# Editing a nanobody against a tetratricopeptide repeat protein

The starting design is a 122-residue nanobody that lies across the helices of its target, a tetratricopeptide repeat protein from Didymodactylos carnosus, possibly a single domain of it.

Target: MGELDKAEKYYKRLLSELTVGDSGIADCYIGLGLVHRDKGEYDLALMNYEKALKIELKALPPDHPLLASTYSNIGLLHEATRTWQSALEYHSKAAEIRRKSLPTTHPQLVTTENDIRRVKAQLK

Starting nanobody: QVQLQESGGGSVQAGGSLTLSCAASGYTNIVVAIGWFRQAPGKENEGVAAINIIGGSTTYADSVKGRFTISRDNAKDTVYLRMNSLKPEDTAIYYCASSTGLGFFGGDFEYWGQGTQVTVSS

Backbone model:
């Protein structure tokens, strides 16, 4: 069994063991989204990210760091599917949060700013 | 929610060794990869090493291969970066980060520690 298949099985099992309200449910959906993205199953990846985002938006303040990470993952997925305007919108949402809370040298902020530059170059 | 705390940073002479630790707490069952990243003044962020918790595979940046080793303990909540043959260019803030996916270095890592300074003097 390859590492992606092992990770998928792991998250499905963990998700089946969690109950409504457990904080790990959104993280399991992020993990499944990443597995499907890495398998090239982009529609499934987006579906899982959207489930995670729905949970996070209900449970977390709008400037929470986990929202920035979810927005960044959705932005990267839109890059993979060449939907560049959507990629820019999601990376910008991540940047808005990260600029308020992180030093300019922090790896997460540097990465998000590079993602925005990369996507903007595609829109030209 | 996962919290990460780095430790083991400090100052050392070139040729010396340090071991960094990354302690994970909170809901660590969602962690499938842990990586180390470093940021030096005036340089871009660099992924250094990562370990896949599920499969045990490891990845290293070319700049540290043969000198750095990433490992984890049997409890699975602590990851170590053993840094041997340190050079002044290894001077940086080292961040531990975790991911719920298997992407190394090119994916978004969701949880990050505060960073620990490593200084290597010539």
């Amino acid at each position: 069994m390859g590492e992606l298949d092992k990770a998928e099985k792991y998250y499905k099992r963990l998700l089946s063991e969690l109950t409504v309200g457990d904080s790990g449910i959104a993280d399991c959906y992020i993990g499944l989204g990443l597995v499907h993205r890495d398998k090239g199953e982009y529609d499934l990846a987006l579906m899982n990210y959207e489930k995670a985002l729905k949970i996070e938006l209900k449970a977390l303040p709008p400037d929470h760091p986990l929202l920035a990470s979810t927005y960044s993952n959705i932005g990267l997925l839109h890059e993979a599917t060449r939907t560049w305007q959507s990629a820019l919108e999601y990376h910008s949402k991540a940047a808005e949060i990260r600029r308020k809370s992180l030093p300019t040298t922090h790896p997460q902020l540097v990465t998000t700013e590079n993602d925005i530059r990369r996507v903007k170059a595609q829109l030209k | 929610q996962v919290q990460l705390q780095e430790s083991g940073g400090g100052s050392v002479q070139a040729g010396g060794s340090l071991t960094l630790s990354c302690a994970a707490s909170g809901y660590t069952n969602i962690v499938v990869a842990i990586g180390w990243f470093r940021q030096a003044p005036g340089k871009e962020n660099e992924g250094v090493a990562a370990i896949n918790i599920i499969g045990g595979s490891t990845t290293y940046a070319d700049s540290v291969k043969g000198r750095f080793t990433i490992s984890r303990d049997n409890a699975k909540d602590t990851v170590y970066l053993r840094m041997n043959s340190l050079k002044p260019e290894d001077t940086a803030i080292y961040y531990c980060a975790s991911s719920t996916g298997l992407g190394f270095f090119g994916g978004d890592f969701e949880y990050w520690g505060q960073g620990t300074q490593v200084t290597v003097s010539s």

Numbering runs sequentially along each chain, not by an antibody scheme. CDR1 rests against target Y10, Y11 and D27, CDR2 meets target E3, CDR3 stretches from there to target Q108, and the framework leans on target P107.

The structures, and every verdict on whether binding rises, falls or holds, come from computation rather than measurement. Each trial edits the template, meaning the best design so far.

## Trial 1: N29->K, F105->R, G107->R

What does positive charge in CDR1 and CDR3 do?

Prediction: Computed binding goes up, and this becomes the template. Binder positions 105 and 107 had no steady partners. Now R105 forms a salt bridge with target D38, while R107 pairs with target D115 and lies along L76 and T111. K29 keeps the asparagine's contacts. The new pairs plausibly outweigh repulsion from target R37 and R118, though no edit is isolated.

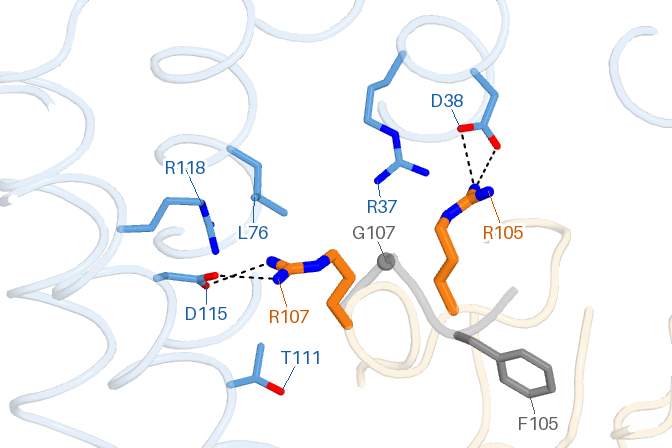
G107->R and F105->R near target R37, D38 and D115, with old side chains gray, new ones orange and target residues blue. In every panel, a dashed line is a polar contact in that particular model; the description keeps to bonds found in a majority of the models.

## Trial 2: I54->G, R107->S

Can these CDR2 and CDR3 side chains shrink?

Prediction: Computed binding drops sharply. Glycine gives up the isoleucine's contact with target K6 and Y10, and CDR2's hydrogen bonds to target E3 vanish. Serine loses the salt bridge to target D115 and only grazes L76. Either edit could be responsible.

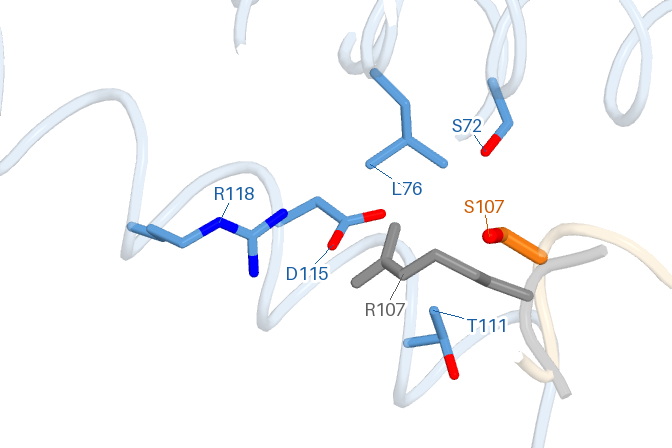
R107->S beside target L76, T111 and D115.

## Trial 3: I30->T, L102->F

How does a hydroxyl in CDR1 fare alongside a ring in CDR3?

Prediction: This is a poorer predicted binder. Binder T30 adds a hydrogen bond to target D27, which isoleucine only touched. F102 keeps target E3 and A7 but loses L4, so the ring may fit less well than leucine.

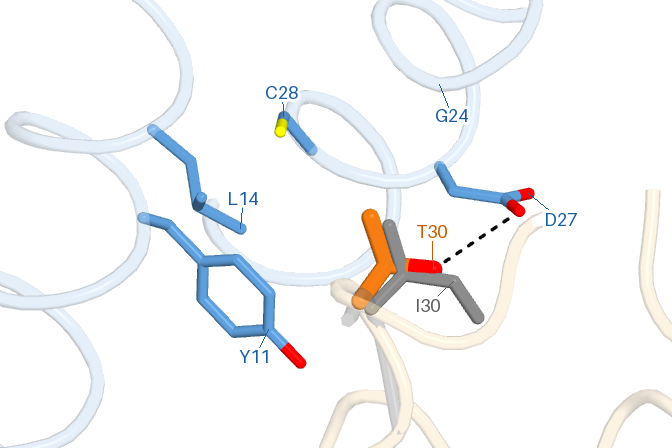
I30->T beside target Y11, G24 and D27.

## Trial 4: Y27->R, T100->I

What about a charge in CDR1 and a greasier residue in CDR3?

Prediction: The pair is expected to hurt badly. Binder R27 keeps target G24 and adds a salt bridge to D22. I100 touches more of the target but lacks threonine's hydroxyl, losing a hydrogen bond to the backbone of target G31. Binder K29 and R105 also lose contacts, so the gains may come at the cost of overall fit.

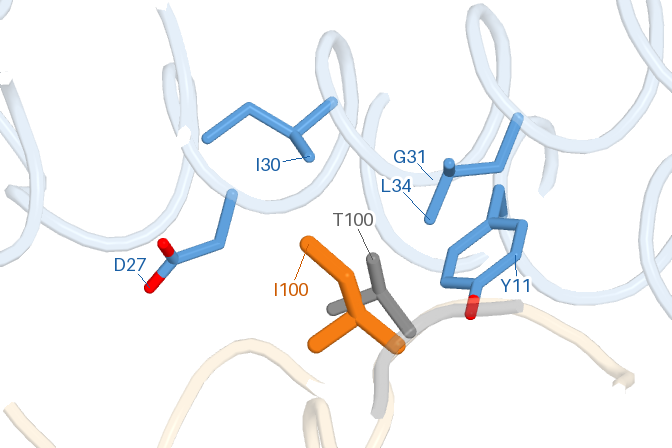
T100->I among target Y11, D27, I30 and G31.

## Trial 5: L102->Q

Can a polar residue replace this CDR3 leucine?

Prediction: The design is predicted to bind more weakly. Leucine nestles against target E3, L4 and A7, whereas glutamine merely brushes E3. As the only edit, it suggests that this patch favors a hydrophobic partner.

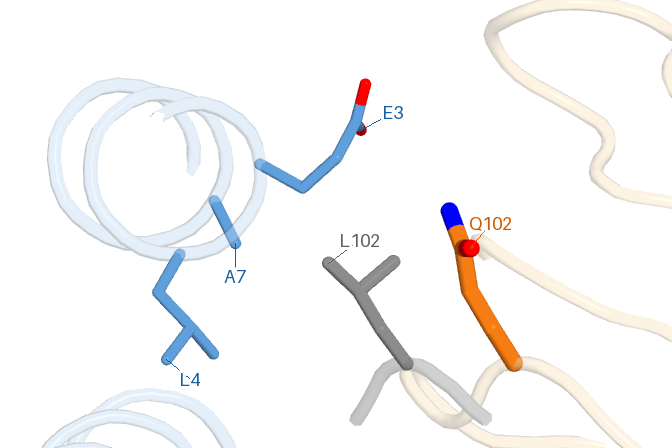
L102->Q near target E3, L4 and A7.

## Trial 6: K29->L, L102->I

What if position 29 turns hydrophobic and position 102 changes its branching?

Prediction: The edits are predicted to be very damaging. Binder L29 keeps the backbone hydrogen bond to target Y10 but loses L14, and I102 loses target L4. Shape may matter as well as hydrophobicity, although these small losses hardly explain so large a fall.

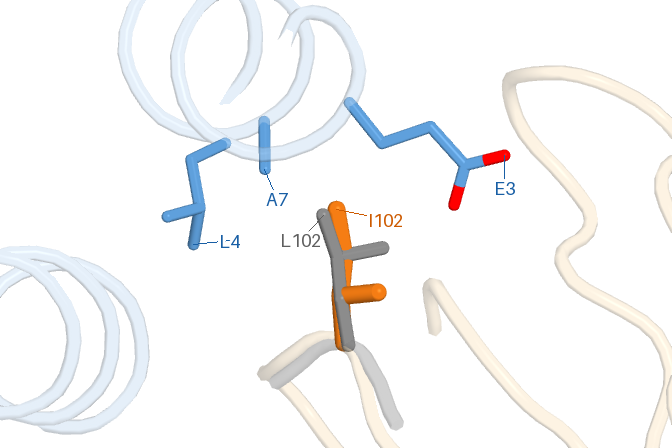
L102->I near target E3, L4 and A7.

## Trial 7: R105->K, Y111->F

How do conservative edits in CDR3 fare?

Prediction: Computed binding goes down. Binder K105 finds no steady partner where arginine paired with target D38. F111 still touches target L66 but has no hydroxyl to bond with D27. Either polar loss could matter.

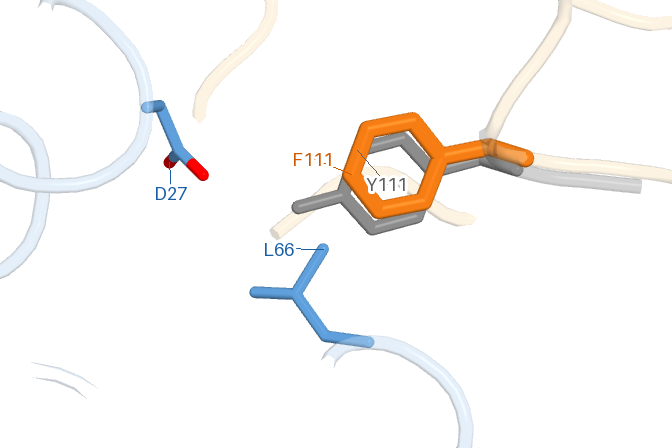
Y111->F beside target D27 and L66.

## Trial 8: E110->R

What happens when this CDR3 charge is reversed?

Prediction: The design is predicted to bind more tightly and becomes the template. Glutamate simply rested on target S69. Arginine forms salt bridges with target D27 and E56, hydrogen-bonds to T70 and lies against I30 and L66. A long, positive side chain evidently suits this acidic site, even though binder R105 loses its link to target D38.

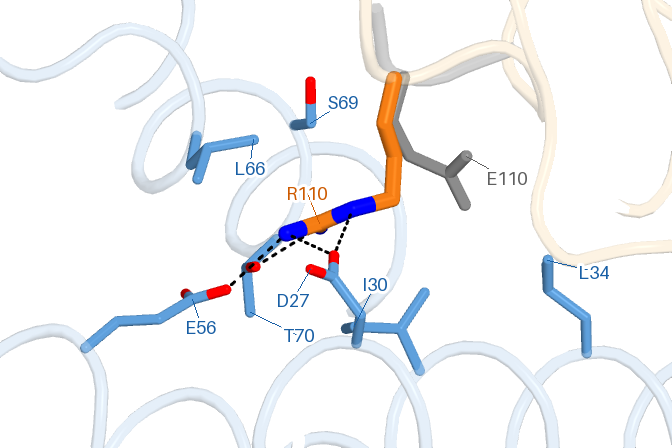
E110->R among target D27, E56, L66 and T70.

## Trial 9: I54->D, F109->Y

What do an acid in CDR2 and an extra hydroxyl in CDR3 bring?

Prediction: Both are predicted to be tolerated, with no clear gain, so the template stays. Binder D54 abandons target K6, A7 and Y10, while Y109, like phenylalanine, only skims target Q108. Position 54's contacts look dispensable, which points tentatively to R107->S in trial 2.

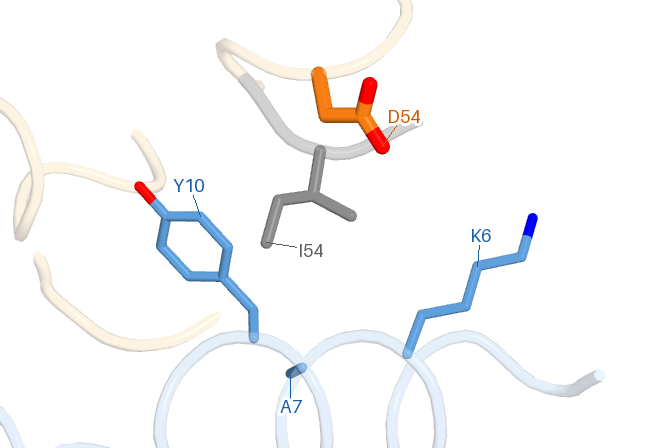
I54->D near target K6, A7 and Y10.

## Trial 10: T100->Y, L102->R

Is there room for larger residues in CDR3?

Prediction: Together they are expected to hurt. Binder Y100 keeps the backbone bond to target Y11, reaches L34 and hydrogen-bonds to D27. R102 loses target L4 and A7 and scarcely meets E3. That resemblance to Q102 may explain the decline, but tyrosine could contribute.

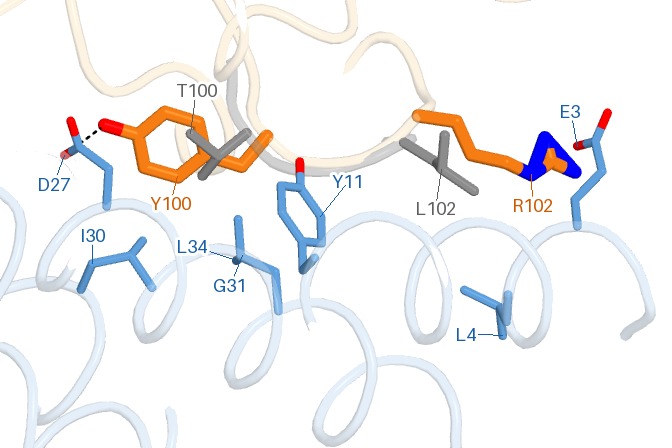
T100->Y and L102->R near target E3, L4, Y11 and D27.

## Trial 11: R110->H, Y111->L

Can smaller residues serve at the end of CDR3?

Prediction: The result is a far poorer predicted binder. Binder H110 trades the salt bridges to target D27 and E56 for backbone hydrogen bonds to S69 and Q108. L111 loses tyrosine's hold on target D27 and L66. Removing both partners of D27 probably undoes an anchor.

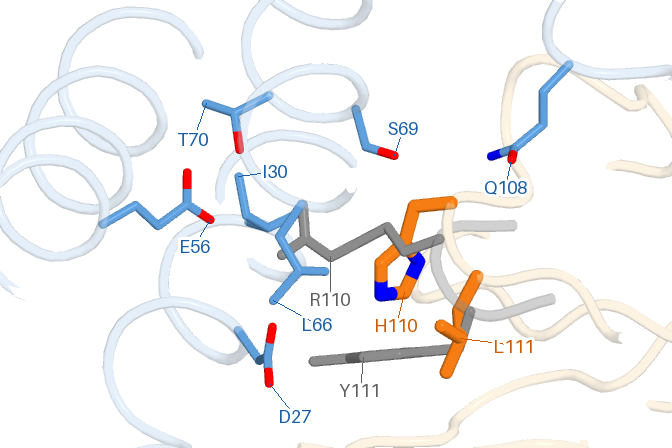
R110->H and Y111->L around target D27, E56 and L66.

## Trial 12: Y27->F, I54->M, R107->K

What does a similar residue in each CDR do?

Prediction: Computed binding holds about level, and the template stays. Binder F27 adds target L14 to L18 and G24, while M54 retains only target Y10. K107 reproduces arginine's contacts, including the salt bridge to target D115, so either long basic residue seems to fit.

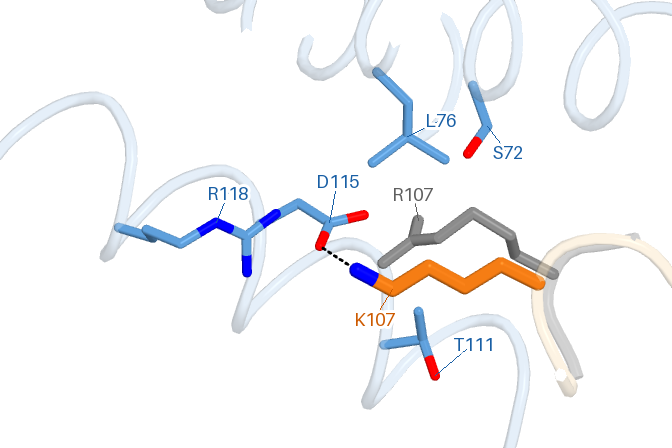
R107->K beside target L76, T111 and D115.

## Trial 13: I30->T, G55->D

How does threonine in CDR1 combine with an acid in CDR2?

Prediction: The pair is predicted to be neutral and is not kept. Binder T30 gains hydrogen bonds to target Y11 and D27, while D55, replacing a glycine with little contact, sits near the like charge of target E3. The effects may cancel, or both may be small.

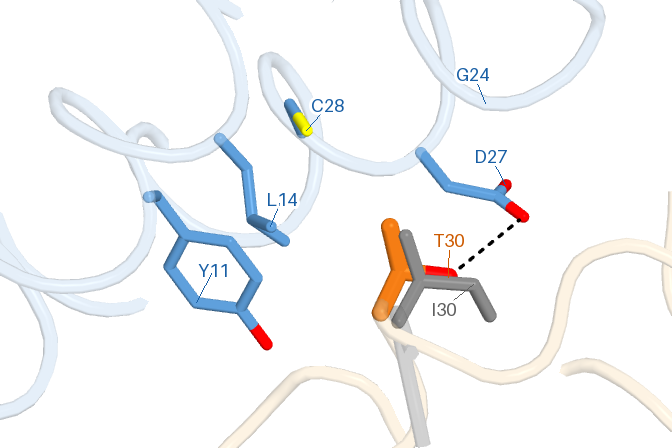
I30->T near target Y11 and D27.

## Trial 14: I30->T, G103->R

And with an arginine in CDR3?

Prediction: The combination is expected to help and becomes the template. Binder T30 again bonds to target Y11 and D27, and also touches G24. R103 forms a salt bridge with target D38, where glycine had no steady contact. Either could contribute.

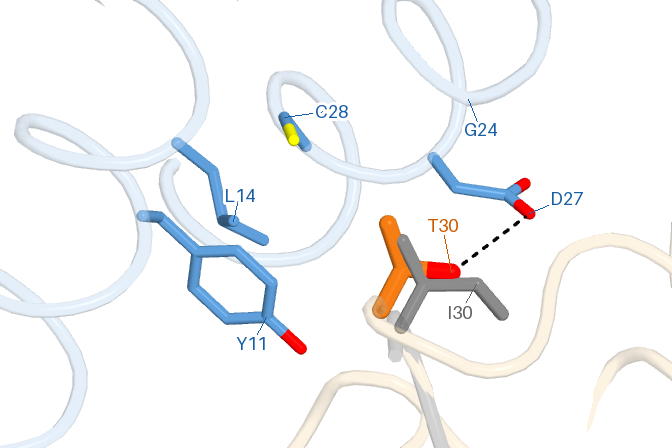
I30->T with target Y11, G24 and D27.

## Trial 15: I54->M, R103->A

What if CDR2 takes a methionine and this arginine is trimmed?

Prediction: Computed binding is essentially unchanged, so the template stays. Binder M54 adds target A7 to its Y10 contact, and A103 loses the salt bridge to target D38. Unless methionine compensates, that bridge is not essential.

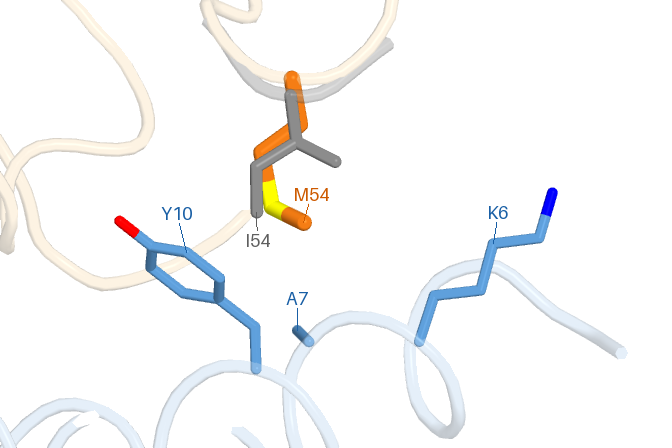
I54->M near target K6, A7 and Y10.

## Trial 16: K29->F, T100->W

How do aromatic rings fare at these CDR1 and CDR3 positions?

Prediction: The design is predicted to bind much more weakly. Binder F29 adds target L18 to lysine's contacts. W100 loses threonine's hydrogen bond to target G31, and binder R110 parts from target D27. Bulk may disturb this polar network, though the edits cannot be separated.

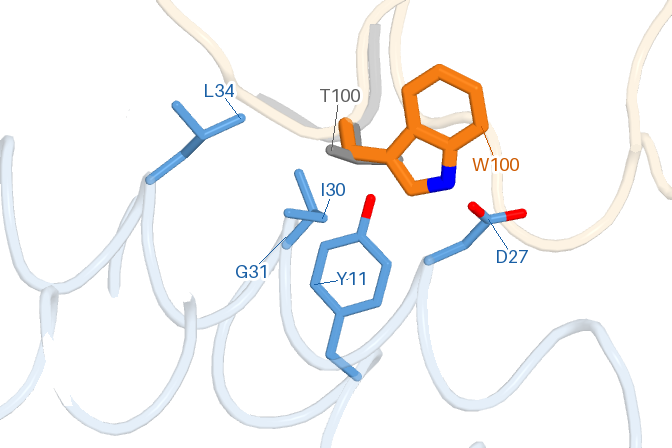
T100->W among target Y11, D27 and G31.

## Trial 17: V32->L, G106->E

What do a longer hydrophobic residue in CDR1 and an acid in CDR3 do?

Prediction: They are predicted to be advantageous and are kept. Binder L32 touches both target Y10 and Y11, where valine met only Y11. E106 replaces an unengaged glycine, rests against target P107 and hydrogen-bonds to T111 and the Q108 backbone. Both plausibly improve the fit.

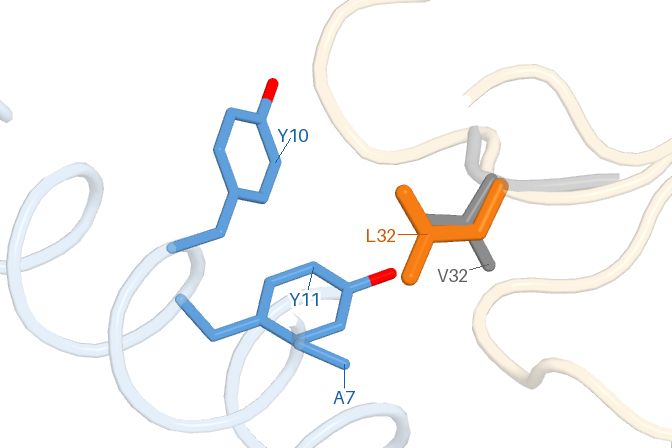
V32->L beside target A7, Y10 and Y11.

## What this target wants

The best design comes from trial 17 and is a far better predicted binder than the start, with a confidently modelled interface. It carries N29->K, I30->T, V32->L, G103->R, F105->R, G106->E, G107->R and E110->R.

Final nanobody: QVQLQESGGGSVQAGGSLTLSCAASGYTKTVLAIGWFRQAPGKENEGVAAINIIGGSTTYADSVKGRFTISRDNAKDTVYLRMNSLKPEDTAIYYCASSTGLRFRERDFRYWGQGTQVTVSS

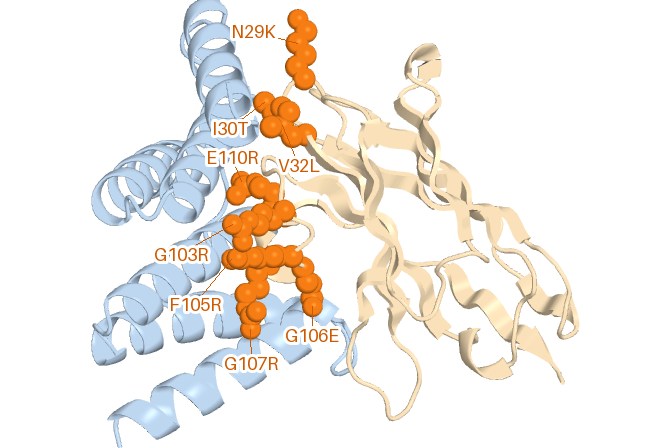
The final complex, with the target pale blue, the binder pale orange and side chains that differ from the start as orange spheres.

The clearest preferences, each backed by a single edit, are arginine at binder 110 for target D27 and E56, and leucine at binder 102 for the patch around target L4 and A7.

From combined edits, the predictions also favor arginine or lysine at binder 107 facing target D115, tyrosine at 111 bonding to target D27, and a small threonine at 100 near target G31. Binder K29, T30 and L32 suit the surface around target Y10 and Y11, and E106 suits target Q108 and T111. Binder positions 54 and 103 appear more forgiving.

The predictions disfavor replacing binder L102, shortening 107 to serine, stripping the polar groups from 110 and 111, and placing larger hydrophobic residues at 29 or 100, even when they add contacts.